Designing a minibinder against a Nudix hydrolase domain

The target is a Nudix hydrolase domain-containing protein from Actinomycetes. Its site combines an exposed strand near the N-terminus, a hydrophobic patch on the adjoining sheet, and a loop running into an acidic helix.

Target sequence: MEYQLPISVKLVVDYHGRVPLLRNERDEWELPGGKLEPGETPEEGVCREVAEELGLTVASVDIIDSWVYEITPVRHVFVVSYGARYRDAEDLVYSAEHKELGVFGYDEVAALPMPEPYKRTIDRWRRRLG

Starting binder, 88 residues: MSSWLMAVNVENGLVVMAGNRAYLIPDPRAAEINFSTAIIEAFKQGLVSLEEIMRVLREGSRAGKSPEEIKRELRELVERKLRERRRR

Structure prediction before any mutation:
């Protein structure tokens, strides 16, 4: 049997030049997103998660990166990250499922307690925006 | 329920995504493979299955075939299915 993984989709939102992140129960920052549900495309899933977690409706997303993430030695997930640029004036409305919403400048990201693949994909999105 | 198919190239191989699962082909040569519009449309229409696509990819990888040979075999799979449909 060929090895298969669940898919997690994550979004780097450029929110007026800054990046919204969510603090989890381990006091680490993570990108908004979550597990892909049956029957939705990765783009549909990432837009749904961002609407649920940040209260934003993004019109379009671009794929940035993908990687296998090891949760434990026997549990892996395939992560696909997307980017979006949000230009509208709506305020962020975060989900109570996370401890905190933070909105950071790109130069602040390197110092955050956050997995390195998330830092990498944020930097890649920043570079693509120019 | 939407049918969709995507291939993503990763450092050491190809990842095929469909439904809500990712299927890994750990062959660096396969990392050069992208699905043509014809394969994607054939999958969406139910003309070819994920299992049939994965079989071509896996067998080609195990046989050491080039990405171009594997892409040709995927195209031939679609063409065969189209001929079979016309005969009905």
């Amino acid at each position: 049997m060929e090895y298969q993984l669940p898919i997690s989709v994550k979004l780097v939102v450029d929110y007026h030049g800054r990046v919204p992140l969510l603090r989890n129960e381990r006091d680490e920052w993570e990108l908004p997103g979550g597990k892909l549900e049956p029957g939705e495309t990765p783009e549909e899933g990432v837009c749904r998660e961002v609407a649920e977690e940040l209260g934003l409706t993004v019109a379009s997303v671009d794929i940035i990166d993908s990687w296998v993430y090891e949760i434990t030695p026997v549990r892996h997930v395939f992560v696909v990250s997307y980017g979006a640029r949000y230009r509208d004036a709506e305020d962020l409305v975060y989900s109570a499922e996370h401890k905190e919403l933070g909105v950071f400048g790109y130069d602040e990201v390197a110092a955050l307690p956050m997995p390195e693949p998330y830092k990498r994909t944020i930097d890649r999105w920043r570079r693509r925006l120019g | 329920m939407s049918s969709w198919l995507m291939a993503v190239n990763v450092e050491n191989g190809l990842v095929v995504m469909a439904g809500n699962r990712a299927y890994l082909i750990p062959d660096p040569r396969a990392a050069e493979i992208n699905f043509s519009t014809a394969i994607i449309e054939a999958f969406k229409q139910g003309l070819v299955s994920l299992e049939e696509i994965m079989r071509v990819l896996r067998e080609g990888s195990r046989a050491g075939k080039s990405p171009e040979e594997i892409k040709r075999e995927l195209r031939e799979l679609v063409e065969r299915k189209l001929r079979e449909r016309r005969r009905r």

At the start, the binder's third strand pairs with the target's strand, A22 hydrogen-bonding backbone to backbone with target L5, and L24 with target Y3. Binder V10, V15, M17 and A22 gather around target F78, while binder W4 and N20 lie against the loop near target L36.

Nothing here is measured in a lab: structures and outcomes alike are computed predictions. Each round mutates the working design, the best binder so far, and is compared with it. All mutations are in the binder.

Round 1. R21H, L24R and R58N give a predicted loss. The original R21 hydrogen-bonds to target Q4 and lies along target Q4, L5 and P6, while R58 forms a salt bridge with target E2. Histidine has less reach and asparagine has no charge, but the variant cannot be placed reliably on the target, so its contacts are unknown.

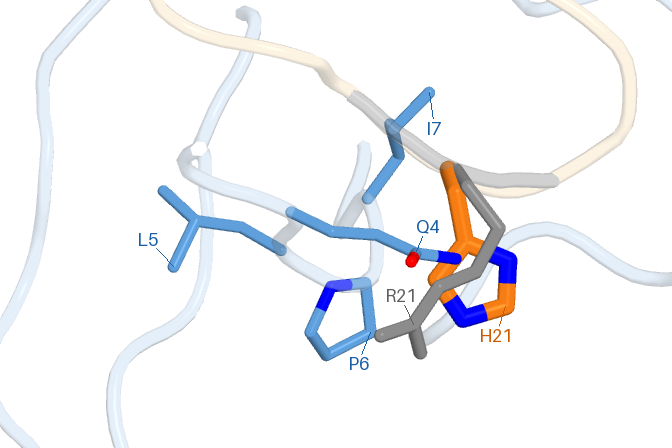
R21H beside target Q4, L5, P6 and I7, with the old side chain gray, the new one orange and the target's residues blue. In every panel, a dashed line is a polar contact in that particular model; some don't hold up in repeat predictions, and the text doesn't count them.

Round 2. R21L, Y23R, L24F and R58D bring a large predicted loss. Binder Y23 ordinarily rests against target Q4, and that aromatic surface is removed. Aspartate at 58 could also repel target E2, though without a dependable model of the complex this is only an inference.

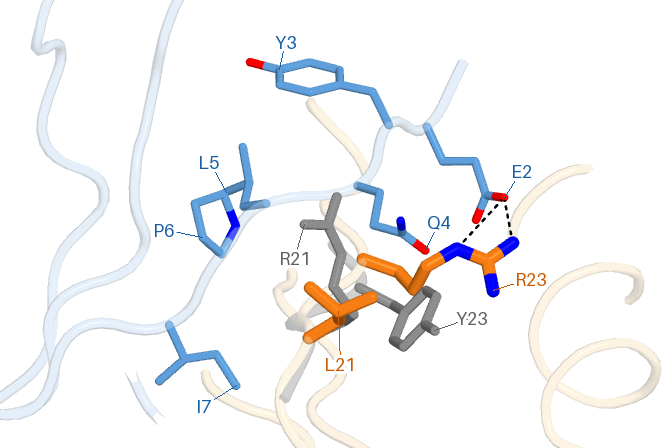
R21L and Y23R with the target stretch from E2 to I7.

Round 3. With A22V, L24T, I25L and P26E, the predicted loss is large, and the binder's placement is uncertain. Binder A22 points toward target I7 and F78, where valine may be too bulky to let the backbones pair. Binder I25 and P26 have no lasting target contacts, although replacing them could affect the fold.

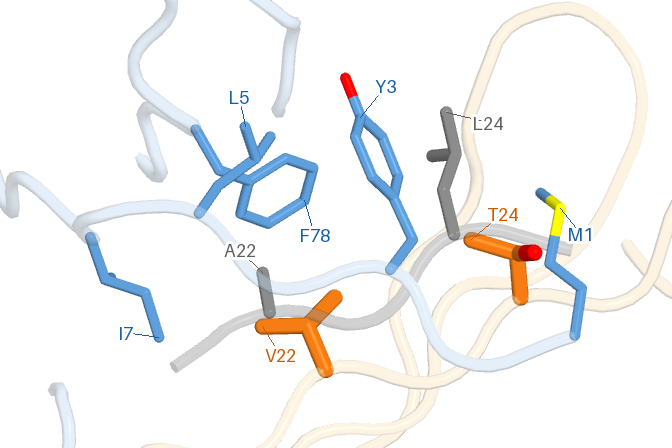
A22V and L24T near target Y3, L5, I7 and F78.

Round 4. W4N, R21Q and I25P produce a large predicted loss. Binder W4 covers target L36, T41 and P42 and hydrogen-bonds to the backbone of target E40; asparagine offers far less surface. Proline lacks a backbone NH and may distort the third strand. No clear arrangement emerges to separate these possibilities.

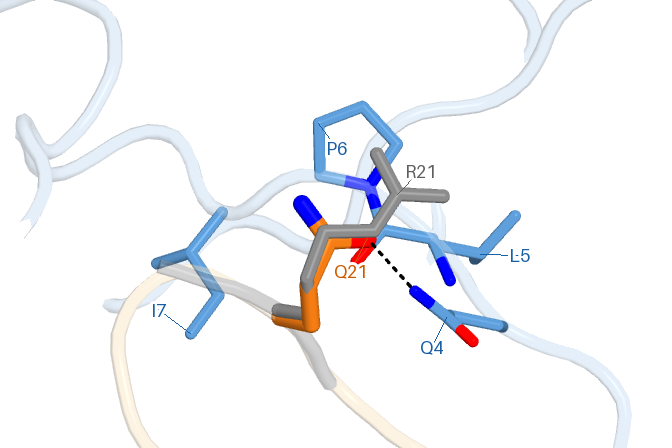
R21Q alongside target Q4, L5, P6 and I7.

Round 5. M17L, N20W, A22V and R58Q lead to a large predicted loss, with no trustworthy docking. In the working design, flexible M17 fits against target I7, F78 and V80, and N20 sits by target L36 and P38. Branching at 17 and added bulk at 20 and 22 may crowd these surfaces.

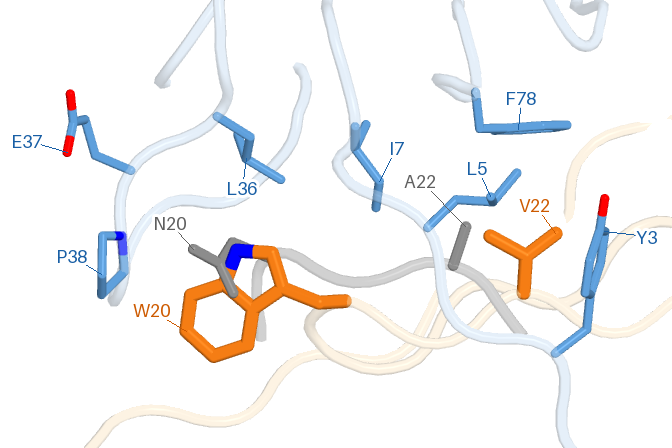
N20W and A22V with target L5, I7, L36, P38 and F78.

Round 6. R21V alone is a predicted loss. Valine suits a strand, but it cannot reproduce arginine's hydrogen bond to target Q4 or its long reach across target L5 and P6. The complex is no longer modelled convincingly, which suggests that this version of the binder leans on those contacts.

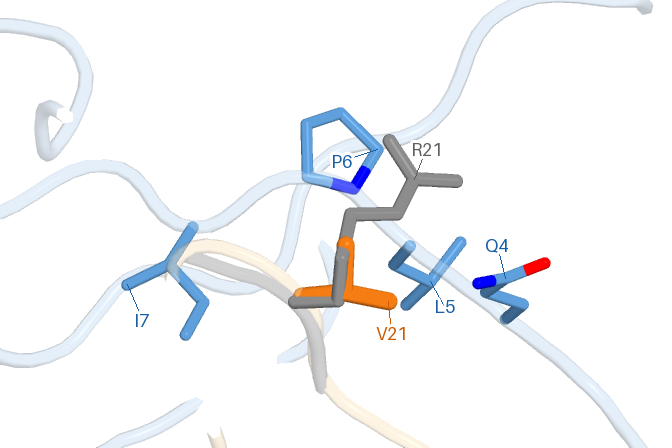
R21V next to target Q4, L5, P6 and I7.

Round 7. For N20D, R21Y, Y23I and L24K, the result is a large predicted loss. The replaced residues meet the target from Y3 to P6 and at L36 and P38. New charges beside these partly nonpolar surfaces may be costly, but the position of the variant is too doubtful to tell.

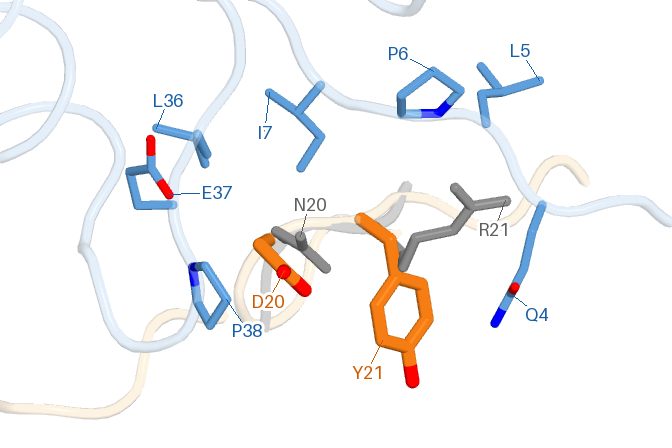
N20D and R21Y near target Q4, P6, L36 and P38.

Round 8. S2M, L24R, I25V and R58L amount to a predicted loss. R24 leans on target L5, but the backbone hydrogen bond that L24 made with target Y3 is gone. L58 gives up the salt bridge to target E2, and M2 loses serine's glancing touch on target G39. V25, like I25, makes no regular contact. Weaker strand pairing is one plausible cause.

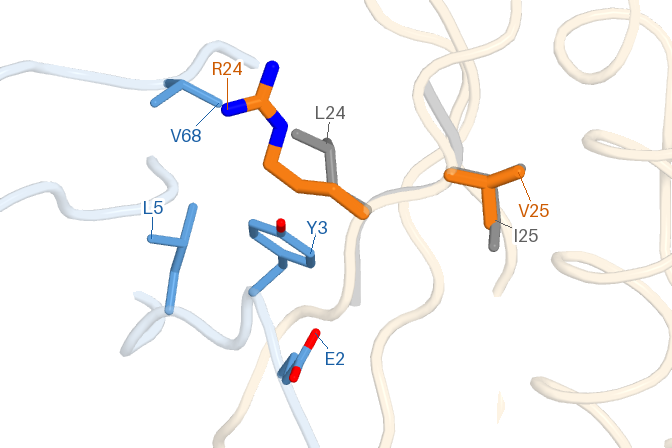
L24R and I25V with target E2, Y3, L5 and V68.

Round 9. A large predicted loss follows M6W, M17N and R21E, and the docking is unresolved. Asparagine is a poor chemical match for target I7, F78 and V80, which M17 covers. Binder M6 only grazes target E43 and Y82, and both a bulky ring there and a reversed charge at 21 could add to the cost.

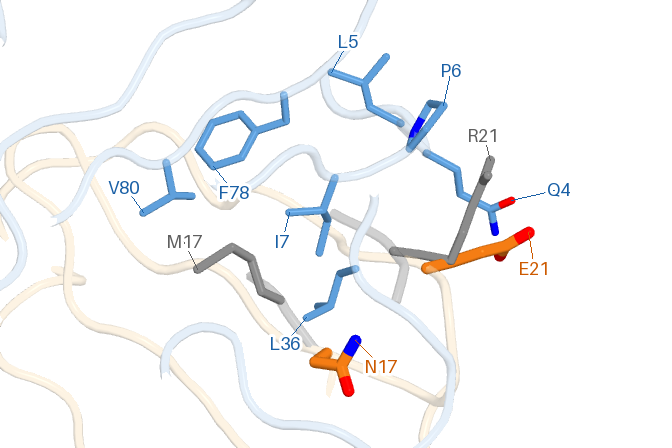
R21E and M17N near target Q4, P6, I7, F78 and V80.

Round 10. Y23L, I25N and R58N register a large predicted loss. They remove the ring that lies on target Q4 and the charge that pairs with target E2, and asparagine at 25 is a weak strand former. The variant finds no convincing position, so the cause stays open.

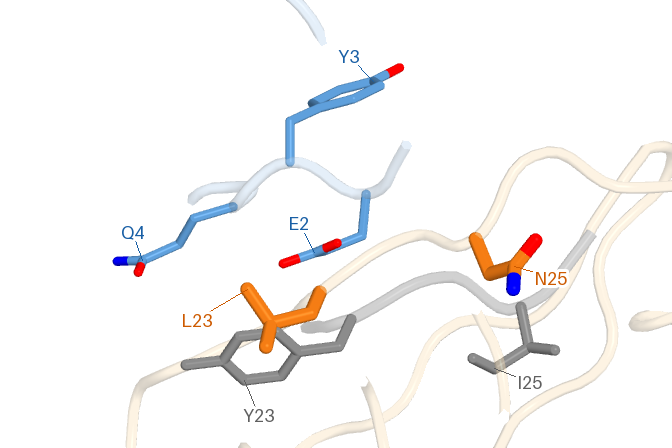
Y23L and I25N beside target E2, Y3 and Q4.

Round 11. L24I by itself yields a predicted gain. Isoleucine keeps the backbone hydrogen bond to target Y3 and adds side-chain contact with target L5. It branches close to the backbone, which generally favors a strand, so it probably supports the pairing while burying more nonpolar surface. L24I enters the working design.

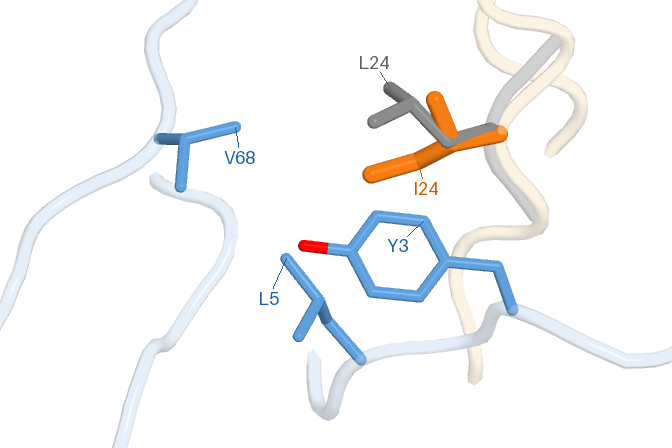
L24I with target Y3, L5 and V68.

Round 12. W4F, V15A and A22S result in a large predicted loss. F4 still touches target L36, T41 and P42 but, lacking tryptophan's ring NH, loses the hydrogen bond to target E40. A15 still meets target F78 with a smaller side chain. S22 keeps alanine's contacts and adds a hydrogen bond to the backbone of target L5. Elsewhere, binder S2, N9 and I24 pick up target G39, S66 and F78, respectively. Extra contacts do not ensure improvement: thinner packing and a hydroxyl in a hydrophobic patch may outweigh them.

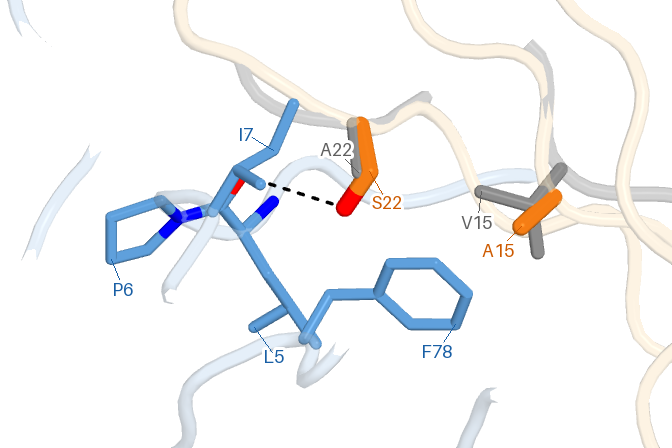
A22S and V15A near target L5, P6, I7 and F78.

Round 13. V15M, M17W, G19I and E51M give a large predicted loss and no reliable complex. Binder V15 and M17 already meet target F78, and G19 brushes target L36 and E40, so larger residues may not fit. Glycine may also help its loop turn. Binder E51 has no persistent target contact to lose.

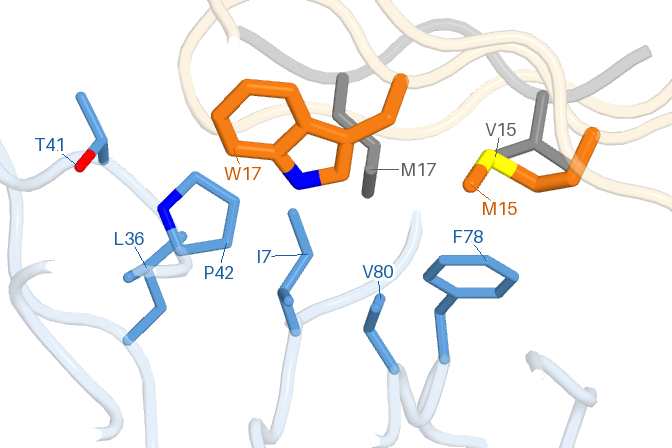
M17W and V15M with target I7, L36, P42, F78 and V80.

Round 14. With A22S, I24T, E51I and R58A comes a large predicted loss. Serine and threonine put hydroxyls where A22 meets target I7 and F78 and I24 meets target L5, a likely mismatch. Binder R58 only skims target M1 in this working design, and E51 has no settled partner. The variant's own docking is uncertain.

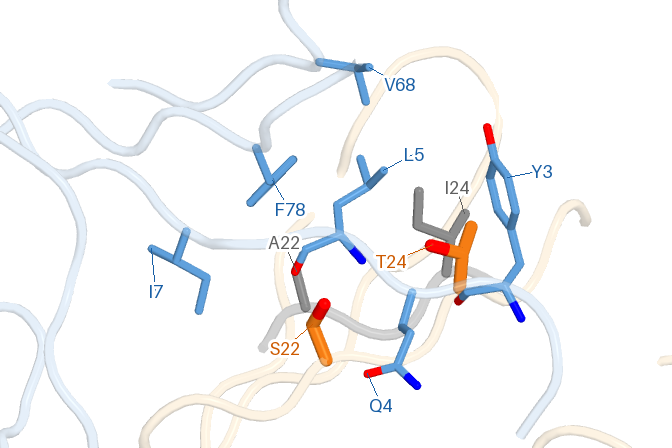
A22S and I24T laid onto the working design's pose, near target Y3, L5, I7 and F78.

Round 15. S2K, V8L and I25V deliver a predicted gain. Binder S2 has no stable partner, whereas K2 forms a salt bridge with target E44. L8 keeps valine's contact with target F78 and extends to target I63; V25 remains without a regular contact. Binder M1 now rests on target P38, while binder V10 leaves target F78. Charge pairing and broader hydrophobic coverage may both help, and all three mutations are carried forward.

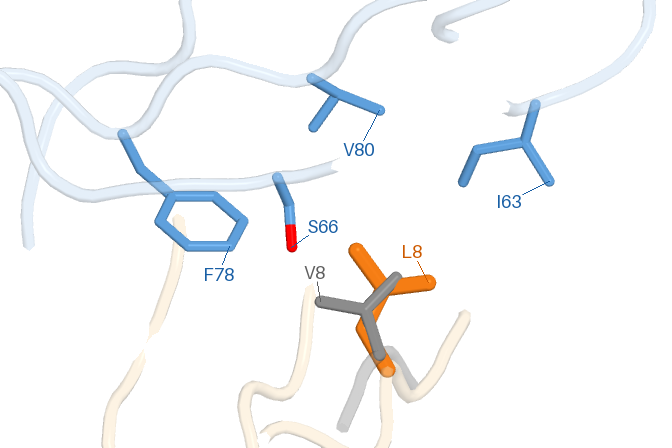
V8L beside target I63, S66, F78 and V80.

Round 16. R58Q on its own leaves the prediction essentially unchanged. In this working design, R58 hydrogen-bonds to the backbone of target Y3, whereas Q58 only grazes target E2; binder M1 also slips off target P38. These contacts appear dispensable here, which cautions against blaming position 58 for earlier losses. The working design keeps R58.

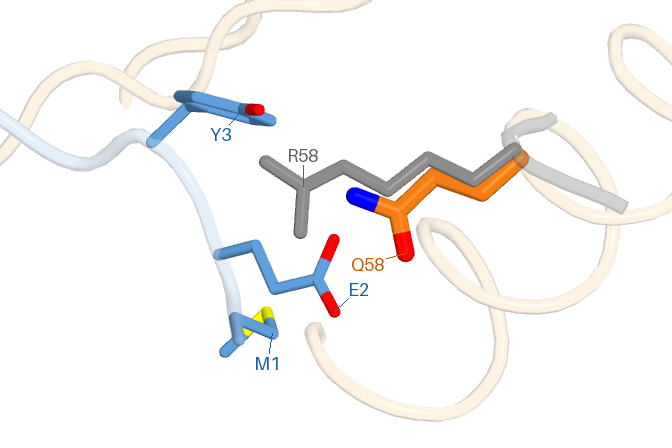
R58Q near target M1, E2 and Y3.

Round 17. Together, M6R, R21V, I39L and M54L make a predicted gain and are kept. R6 forms a salt bridge with target E43, where methionine had no consistent contact. V21 still touches target Q4 but gives up the hydrogen bond and the reach to target L5 and P6. L54 drops methionine's contact with target M1, and position 39 has no steady partner before or after. Binder N20 gains a hydrogen bond to the backbone of target L36, while M17 loses target V80. R21V was a loss in round 6; the interface may now have enough other support to tolerate it, though no single mutation can be credited.

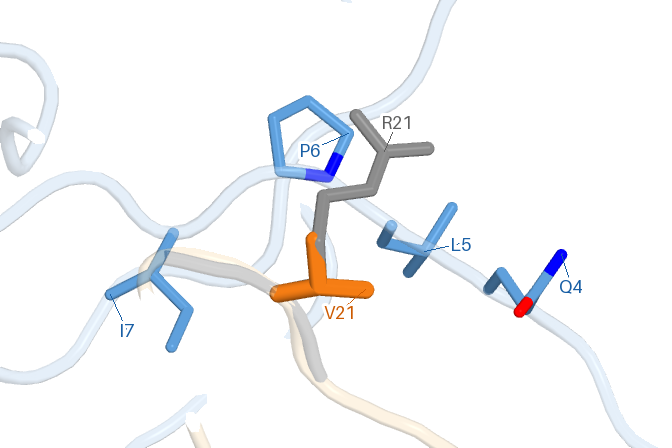
R21V with target Q4, L5, P6 and I7.

The best design overall comes from round 17 and carries S2K, M6R, V8L, R21V, L24I, I25V, I39L and M54L. It is a large predicted gain over the start, with a confidently modelled interface.

Final sequence: MKSWLRALNVENGLVVMAGNVAYIVPDPRAAEINFSTALIEAFKQGLVSLEEILRVLREGSRAGKSPEEIKRELRELVERKLRERRRR

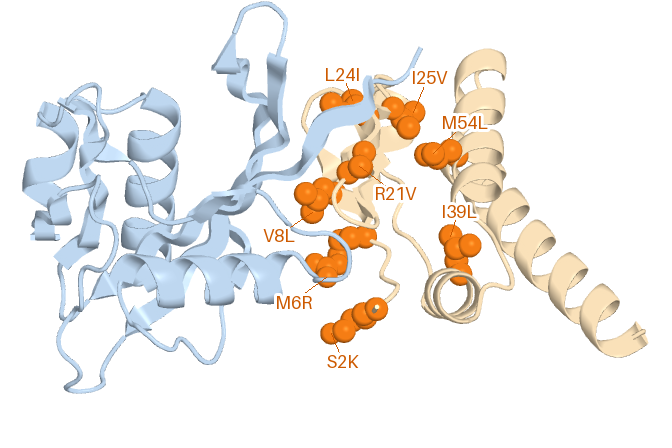
The whole final complex, with the target pale blue, the binder pale orange and side chains that differ from the start as orange spheres.

The predictions favor a binder that extends the target's sheet, with binder N20, A22 and I24 pairing with the backbones of target I7, L5 and Y3. Position 22 appears to suit a small nonpolar residue, and isoleucine at 24 is the only gain traced to a single mutation. Around target I7, I63 and F78, the preferred side chains are medium-sized and hydrophobic, as in binder L8, V15 and M17. Binder W4 offers the target's loop both a broad ring and a hydrogen bond, and binder Y23 covers target Q4.

At the rim, the favored designs place positive residues at binder positions 2 and 6, opposite target E44 and E43. Binder R58 pairs with target E2 in the final model but seems replaceable, and the need for arginine at 21 seems to depend on the rest of the interface. The predictions discourage polar or oversized residues in the hydrophobic patch, shrinking W4, and disturbing the paired strand, although these warnings come from combined mutations and remain inferences.